Scientist: Which surface of the target does the binder cover?

Colleague: A strand edge and the neighbouring helix of a 4a-hydroxytetrahydrobiopterin dehydratase from the grass family, Poaceae. All structures and outcomes here are model predictions, untested by experiment.

Scientist: The target sequence is MEGRTLLRDQAAPSASAPTGRSASQATGDEAAAKVELSKRSCVSCNSKDLQAMSEDSAKTLLEQVAGWEMKNEGGILKLHRAWKVKNFAKGLEFFQLVAAVAEEEGHHPDLHLVGWNNVKIDVWTHSVSGLTDNDFILAAKINELKLGELLSKKKATAQE

The starting minibinder is MYMRISIVLDSSDPERIFRRIELVKEFKKSFGLEEYRFIREIESKRRPRRVPSELERFRRFNQ

How do they meet?

Colleague: The binder's first strand pairs with target Leu111 and Leu113, while its first helix lies against the target helix running through Phe88, Leu92, Phe95, Gln96 and Ala99. Substitutions are always in the binder, which has 63 residues, so higher numbers belong to the target. The best design so far is our template, beginning with this one.

Scientist: How does Y2G/R4K/S6T/L9I compare with the template in predicted affinity?

Colleague: It outperforms it and becomes the new template. Thr6 keeps serine's backbone pairing and adds a hydrogen bond to target His112. Lys4 still packs against Asp110 and Ile9 against Phe88, while position 2 only grazes His108. Threonine and isoleucine favor strands, which may help, but the pose shifts and no substitution can be credited alone.

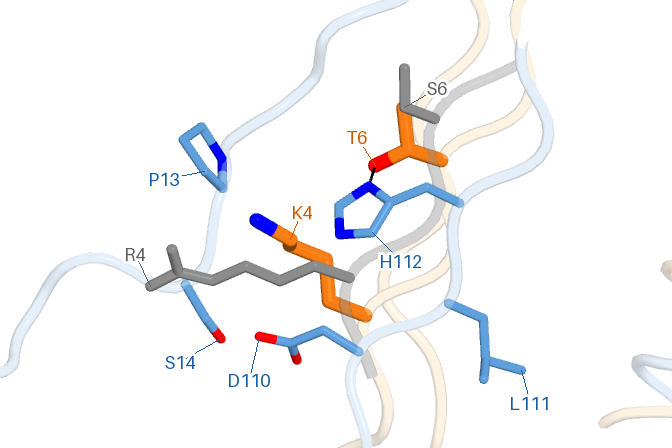
S6T and R4K near target Asp110, Leu111 and His112, with the old binder laid onto the new pose, old side chains gray, new ones orange and target residues blue. These views use one predicted model apiece and draw its polar contacts as dashes; some don't hold up in repeat predictions, and the text doesn't count them.

Scientist: Does M1N/S30K improve predicted binding?

Colleague: No, it stays roughly where it is, so the template stands. Asn1 gains a backbone hydrogen bond to target His108. Lys30 rests against Gln96 without serine's hydrogen bond, and Thr6 loses its bond to His112 as the pose moves. These changes may offset each other.

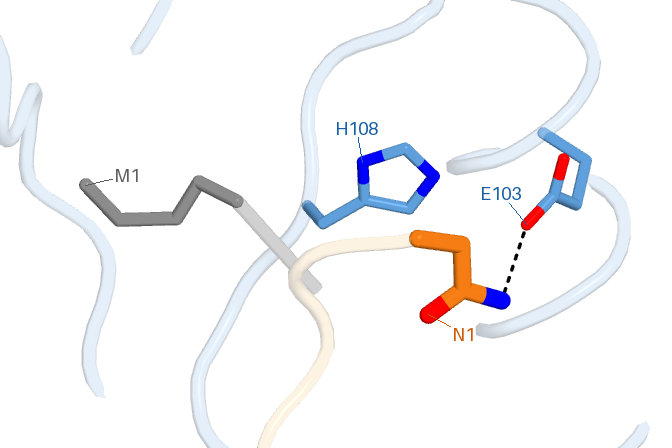
M1N near target Glu103 and His108, with the old binder laid onto the new pose.

Scientist: True or false: R20L/F27V is predicted to bind less tightly than the template.

Colleague: True, far less tightly, with no reliable placement on the target. In the template, Arg20 lies against Phe88 and Trp116, and Phe27 covers Leu92, Phe95 and Gln96. Both replacements are shorter and may leave that largely hydrophobic surface poorly covered.

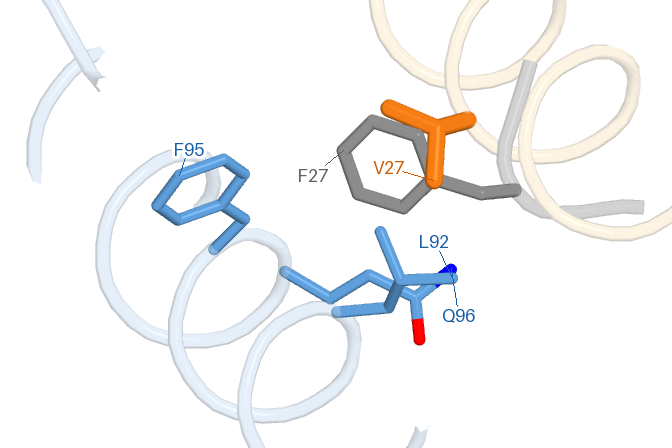
F27V with target Leu92, Phe95 and Gln96.

Scientist: Would L23I/I39T be a stronger or weaker candidate?

Colleague: Weaker, by the prediction, so we drop it. Ile23 touches target Phe88 as leucine does, and position 39 makes no lasting contact. In the shifted pose, Ile7 reaches Leu92 and Arg16 forms a salt bridge with Glu160, but Ile5 leaves Leu111. Isoleucine's branching near the backbone may suit the helix less well.

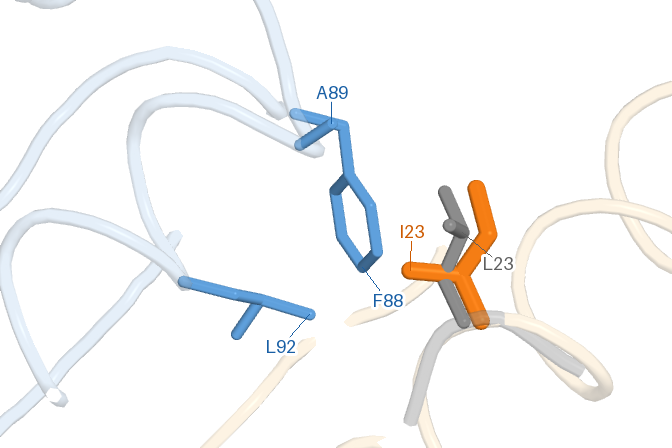
L23I with target Phe88, Ala89 and Leu92.

Scientist: How does M1I/I5L compare with the template?

Colleague: It falls short in predicted affinity. Position 1 loses a marginal touch on target His108, while Leu5 meets Phe95 and Leu111 just as isoleucine does. The contacts explain little, though isoleucine's greater preference for strands could matter at position 5.

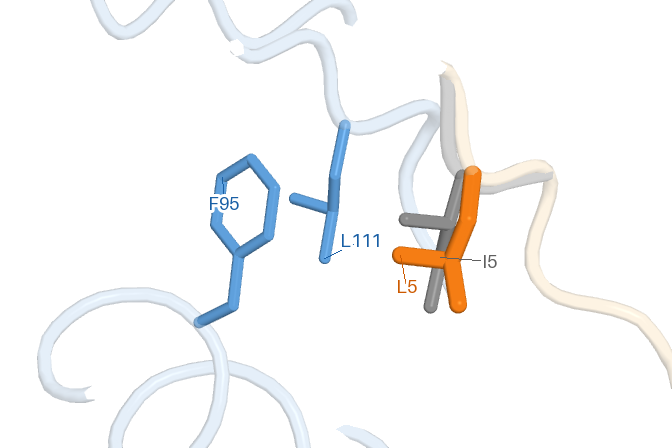
I5L with target Phe95 and Leu111.

Scientist: Does E41I/S44R help the binder stick?

Colleague: No, predicted binding is about the same, and we keep the template. Both positions lie on the binder's second strand, without persistent target contact before or after. The pose shifts and Thr6 loses its hydrogen bond to His112, at no evident cost.

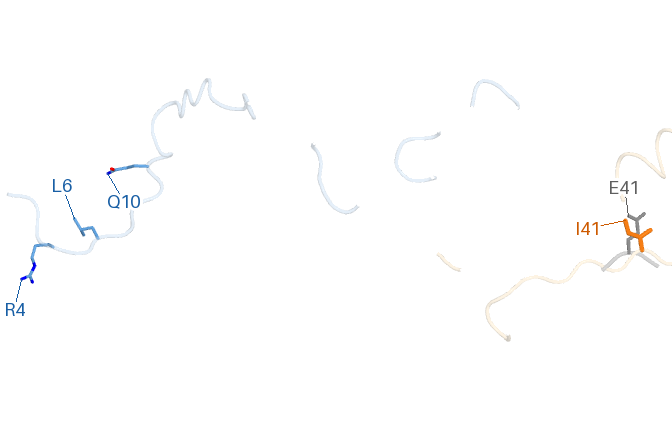
E41I with target Arg4, Leu6 and Gln10.

Scientist: True or false: M1E/F27M/E41D is expected to bind less tightly.

Colleague: True, the prediction is weaker. Met27 still reaches target Leu92, Phe95 and Gln96, but a flexible chain may fill that site less well than a flat ring. Glu1 only brushes His108, Asp41 makes no stable contact, and the Thr6 hydrogen bond to His112 disappears.

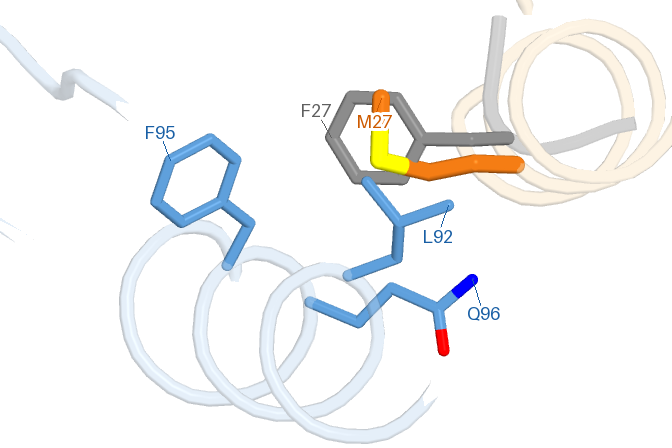
F27M with target Leu92, Phe95 and Gln96.

Scientist: Is F27W/R40A a stronger or weaker candidate?

Colleague: Weaker, the prediction suggests. Trp27 keeps phenylalanine's partners and adds hydrogen bonds to target Gln96 and the Leu92 backbone. However, Ile5 leaves Leu111, and Thr6 and Ser30 lose their hydrogen bonds to His112 and Gln96. The larger ring may disturb the surrounding fit. Position 40 has no lasting target contact either way.

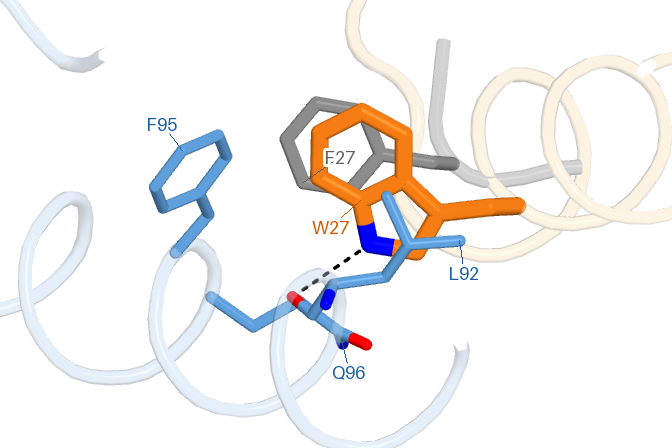
F27W with target Leu92, Phe95 and Gln96.

Scientist: How does I7A/V24A/E35D compare?

Colleague: It falls far short of the template in predicted affinity. Ala7 keeps target Phe88 but loses Leu113, and Ala24 only skims Phe88 and Leu92, where valine packs against Phe88. Trimming both probably leaves a hydrophobic gap. Position 35 remains uninvolved, while the pose shifts and Ser30 loses its bond to Gln96.

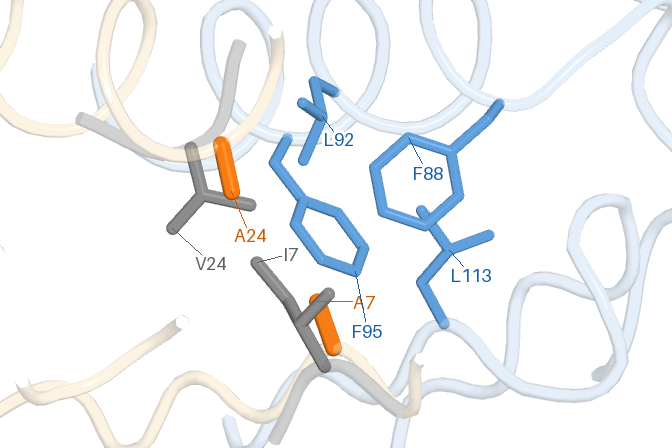
I7A and V24A with target Phe88, Leu92, Phe95 and Leu113.

Scientist: Does V8I/R37V improve binding?

Colleague: No, it makes predicted binding worse. Ile8 preserves valine's backbone bond to target Leu113 and its packing against Val114, and position 37 has no regular partner. The pose moves and Thr6 loses its His112 bond, but that also happens in designs that hold level, so the cause is unclear.

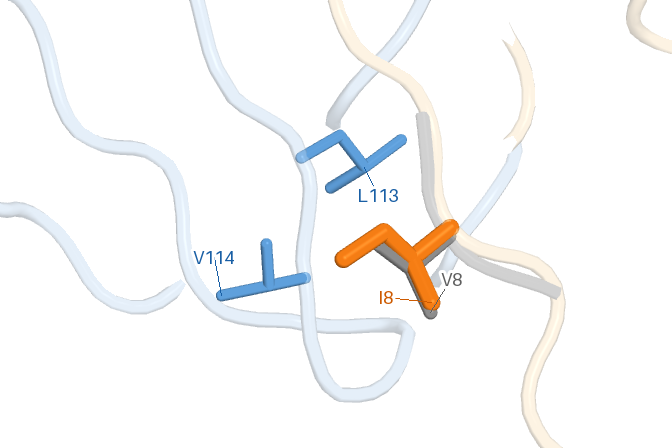
V8I with target Leu113 and Val114.

Scientist: True or false: T6V/D10E/V24T is predicted to bind less tightly.

Colleague: True, by a wide margin, and no dependable complex emerges. Val6 removes the hydroxyl beside target His112, while Thr24 introduces one where valine meets Phe88. Either polarity change could be responsible. Asp10 has only a glancing contact with Gly115 to lose.

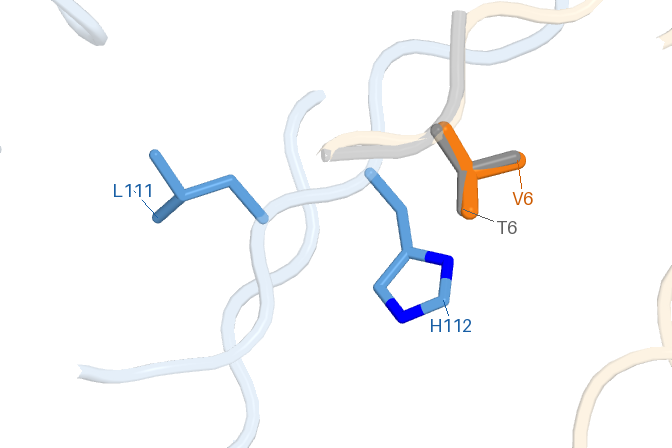
T6V with target Leu111 and His112.

Scientist: Would I7N/L23M/F31Y/S44G be stronger or weaker?

Colleague: Much weaker in the prediction, with no trustworthy pose. In the template, Ile7 and Leu23 meet target Phe88, Ile7 also meets Leu113, Phe31 covers Ala99, and Ser44 has no steady partner. Polar asparagine in the hydrophobic patch is a plausible cause, though it is not isolated.

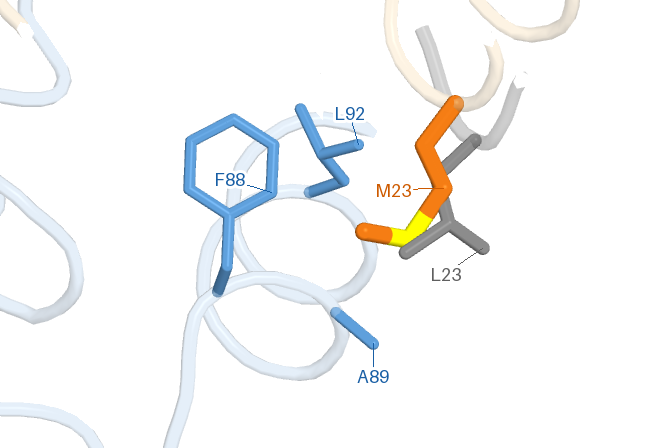
L23M with target Phe88, Ala89 and Leu92.

Scientist: How does M1T/D10L/E41R compare in predicted affinity?

Colleague: It matches the template closely and is not carried forward. The pose shifts, but Thr1 skims target His108 as methionine does, position 10 trades a faint touch on Gly115 for one on Glu160, and Arg41 finds no lasting partner. These peripheral positions appear tolerant.

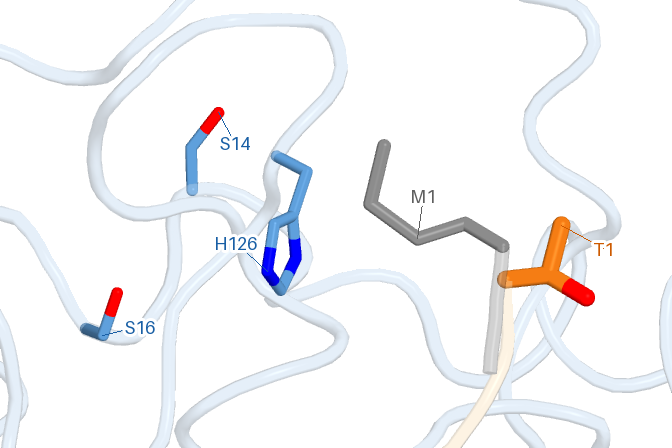
M1T with target Ser14, Ser16 and His126.

Scientist: Does M1N/F31L/E34L help the binder stick?

Colleague: Yes, predicted binding improves, making this the template. Glu34 has no stable contact, whereas Leu34 packs against target Ala99 and Glu103, and Leu31 largely gives up phenylalanine's contact with Ala99. Replacing an acid with a hydrophobic group near Glu103 may help, although the substitutions come together. Asn1 only grazes His108, and the shifted pose lacks the Thr6 hydrogen bond to His112.

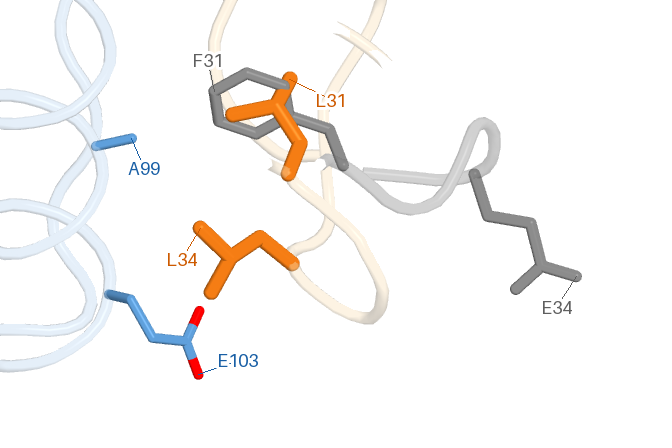
F31L and E34L with target Ala99 and Glu103.

Scientist: True or false: M3F/T6I/R20M/L31V is expected to bind less tightly.

Colleague: True, the predicted loss is large. Phe3 adds target Ala102 and Leu111 to methionine's contacts, Val31 packs against Gln96 and Ala99, and Ile6 keeps the strand pairing. But Met20 loses arginine's contact with Trp116, and Ile9 leaves Phe88. Those losses, or the missing hydroxyl at position 6, may outweigh the added packing.

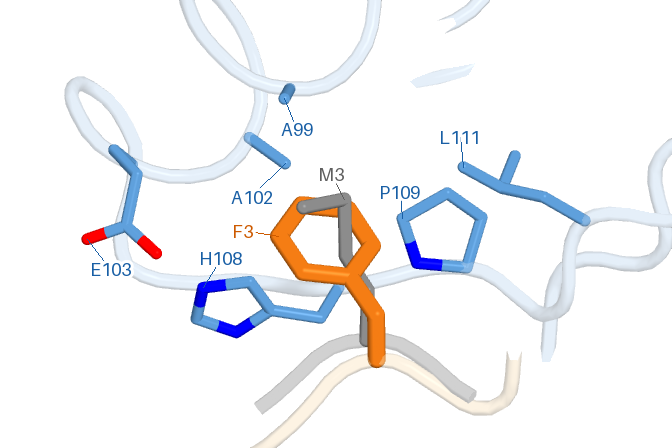
M3F with target Ala99, Ala102, His108, Pro109 and Leu111.

Scientist: Is R20E/F27L/L31I/L34N a stronger or weaker candidate?

Colleague: Weaker, as modelled. Glu20 keeps target Phe88 but loses Trp116, Leu27 no longer reaches Leu92, and Asn34 gives up Ala99 and Glu103. Ile31 packs against Gln96 and Ala99, and Met3 gains Leu111, but these apparently cannot make up the difference.

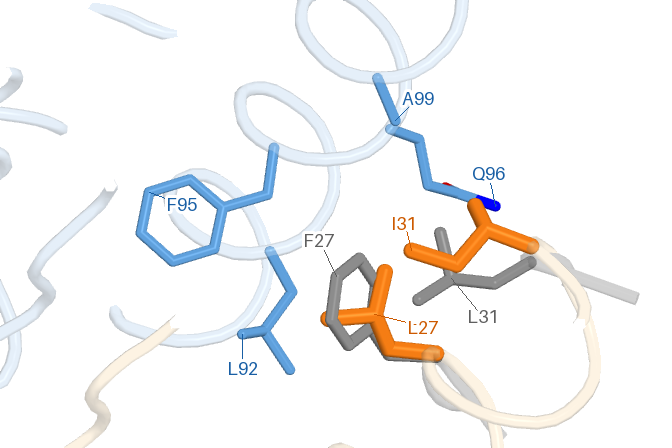
F27L and L31I with target Leu92, Phe95, Gln96 and Ala99.

Scientist: How does G2T/T6V/V8I/F27Q compare?

Colleague: Its predicted affinity falls far short, and its placement is uncertain. Gln27 puts a polar group where phenylalanine covers target Leu92 and Phe95, a likely penalty. Val6 and Ile8 also alter the strand beside His112 and Val114, while Gly2 has only a slight touch on His108 to lose.

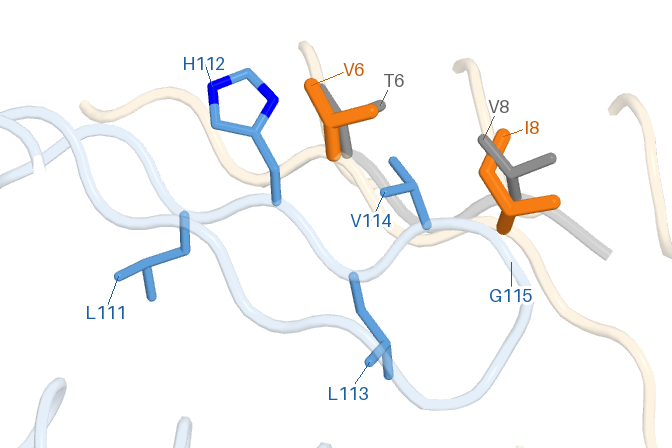
T6V and V8I with target Leu111, His112, Leu113, Val114 and Gly115.

Scientist: Does L33P/F38L improve binding?

Colleague: Yes, predicted binding is better, and it becomes the template. Neither loop position 33 nor strand position 38 makes a lasting target contact before or after, and Ile7 loses Leu113. The contacts do not explain the gain. Proline might stiffen the loop, or Leu38 might alter the binder's internal packing.

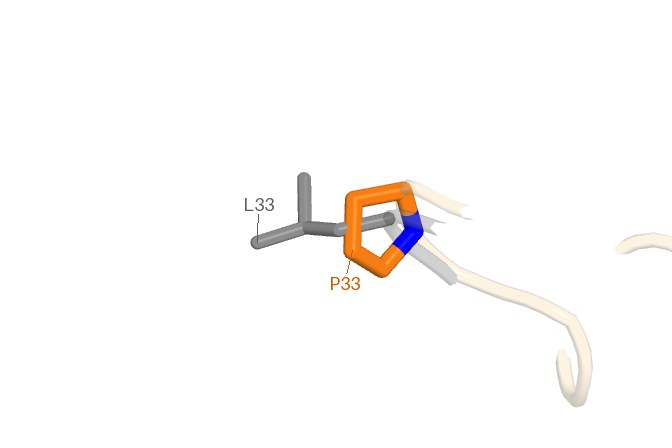
L33P, with no target residue close enough to be drawn.

Scientist: Which design is best overall?

Colleague: That one, which combines Y2G/R4K/S6T/L9I, M1N/F31L/E34L and L33P/F38L. It is predicted to bind far better than the start, with a confidently modelled interface.

Its sequence is NGMKITIVIDSSDPERIFRRIELVKEFKKSLGPLEYRLIREIESKRRPRRVPSELERFRRFNQ

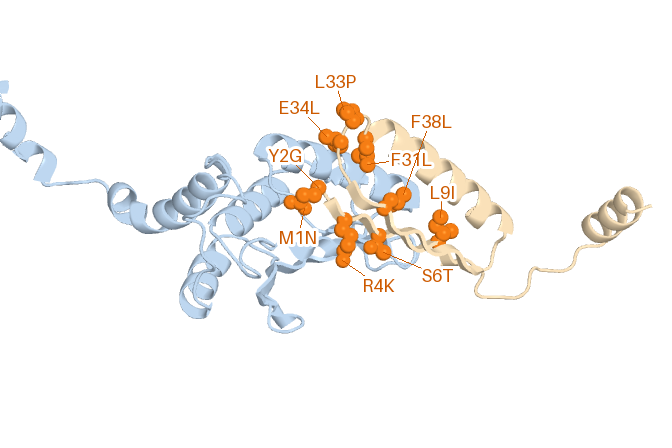
The final complex, with the target pale blue, the binder pale orange and side chains that differ from the start as orange spheres.

Scientist: What does this target want from a binder?

Colleague: The predictions favor a strand whose positions 4, 6 and 8 pair with target Leu111 and Leu113, with threonine at 6 beside His112 and valine at 8 against Val114. They favor hydrophobic cover from Met3 on Ala99 and Pro109, Ile5 on Phe95 and Leu111, and Ile7, Ile9, Leu23 and Val24 around Phe88. Long Arg20 spans Phe88 and Trp116, Phe27 fits over Leu92, Phe95 and Gln96, and Leu34 sits against Glu103.

Since every design combines substitutions, individual preferences remain inferences. The predictions argue against small or polar residues at 7 and 24, purely hydrophobic ones at 6, and replacing Arg20 or Phe27. Added contacts alone are a poor guide when they come at the expense of the fit elsewhere.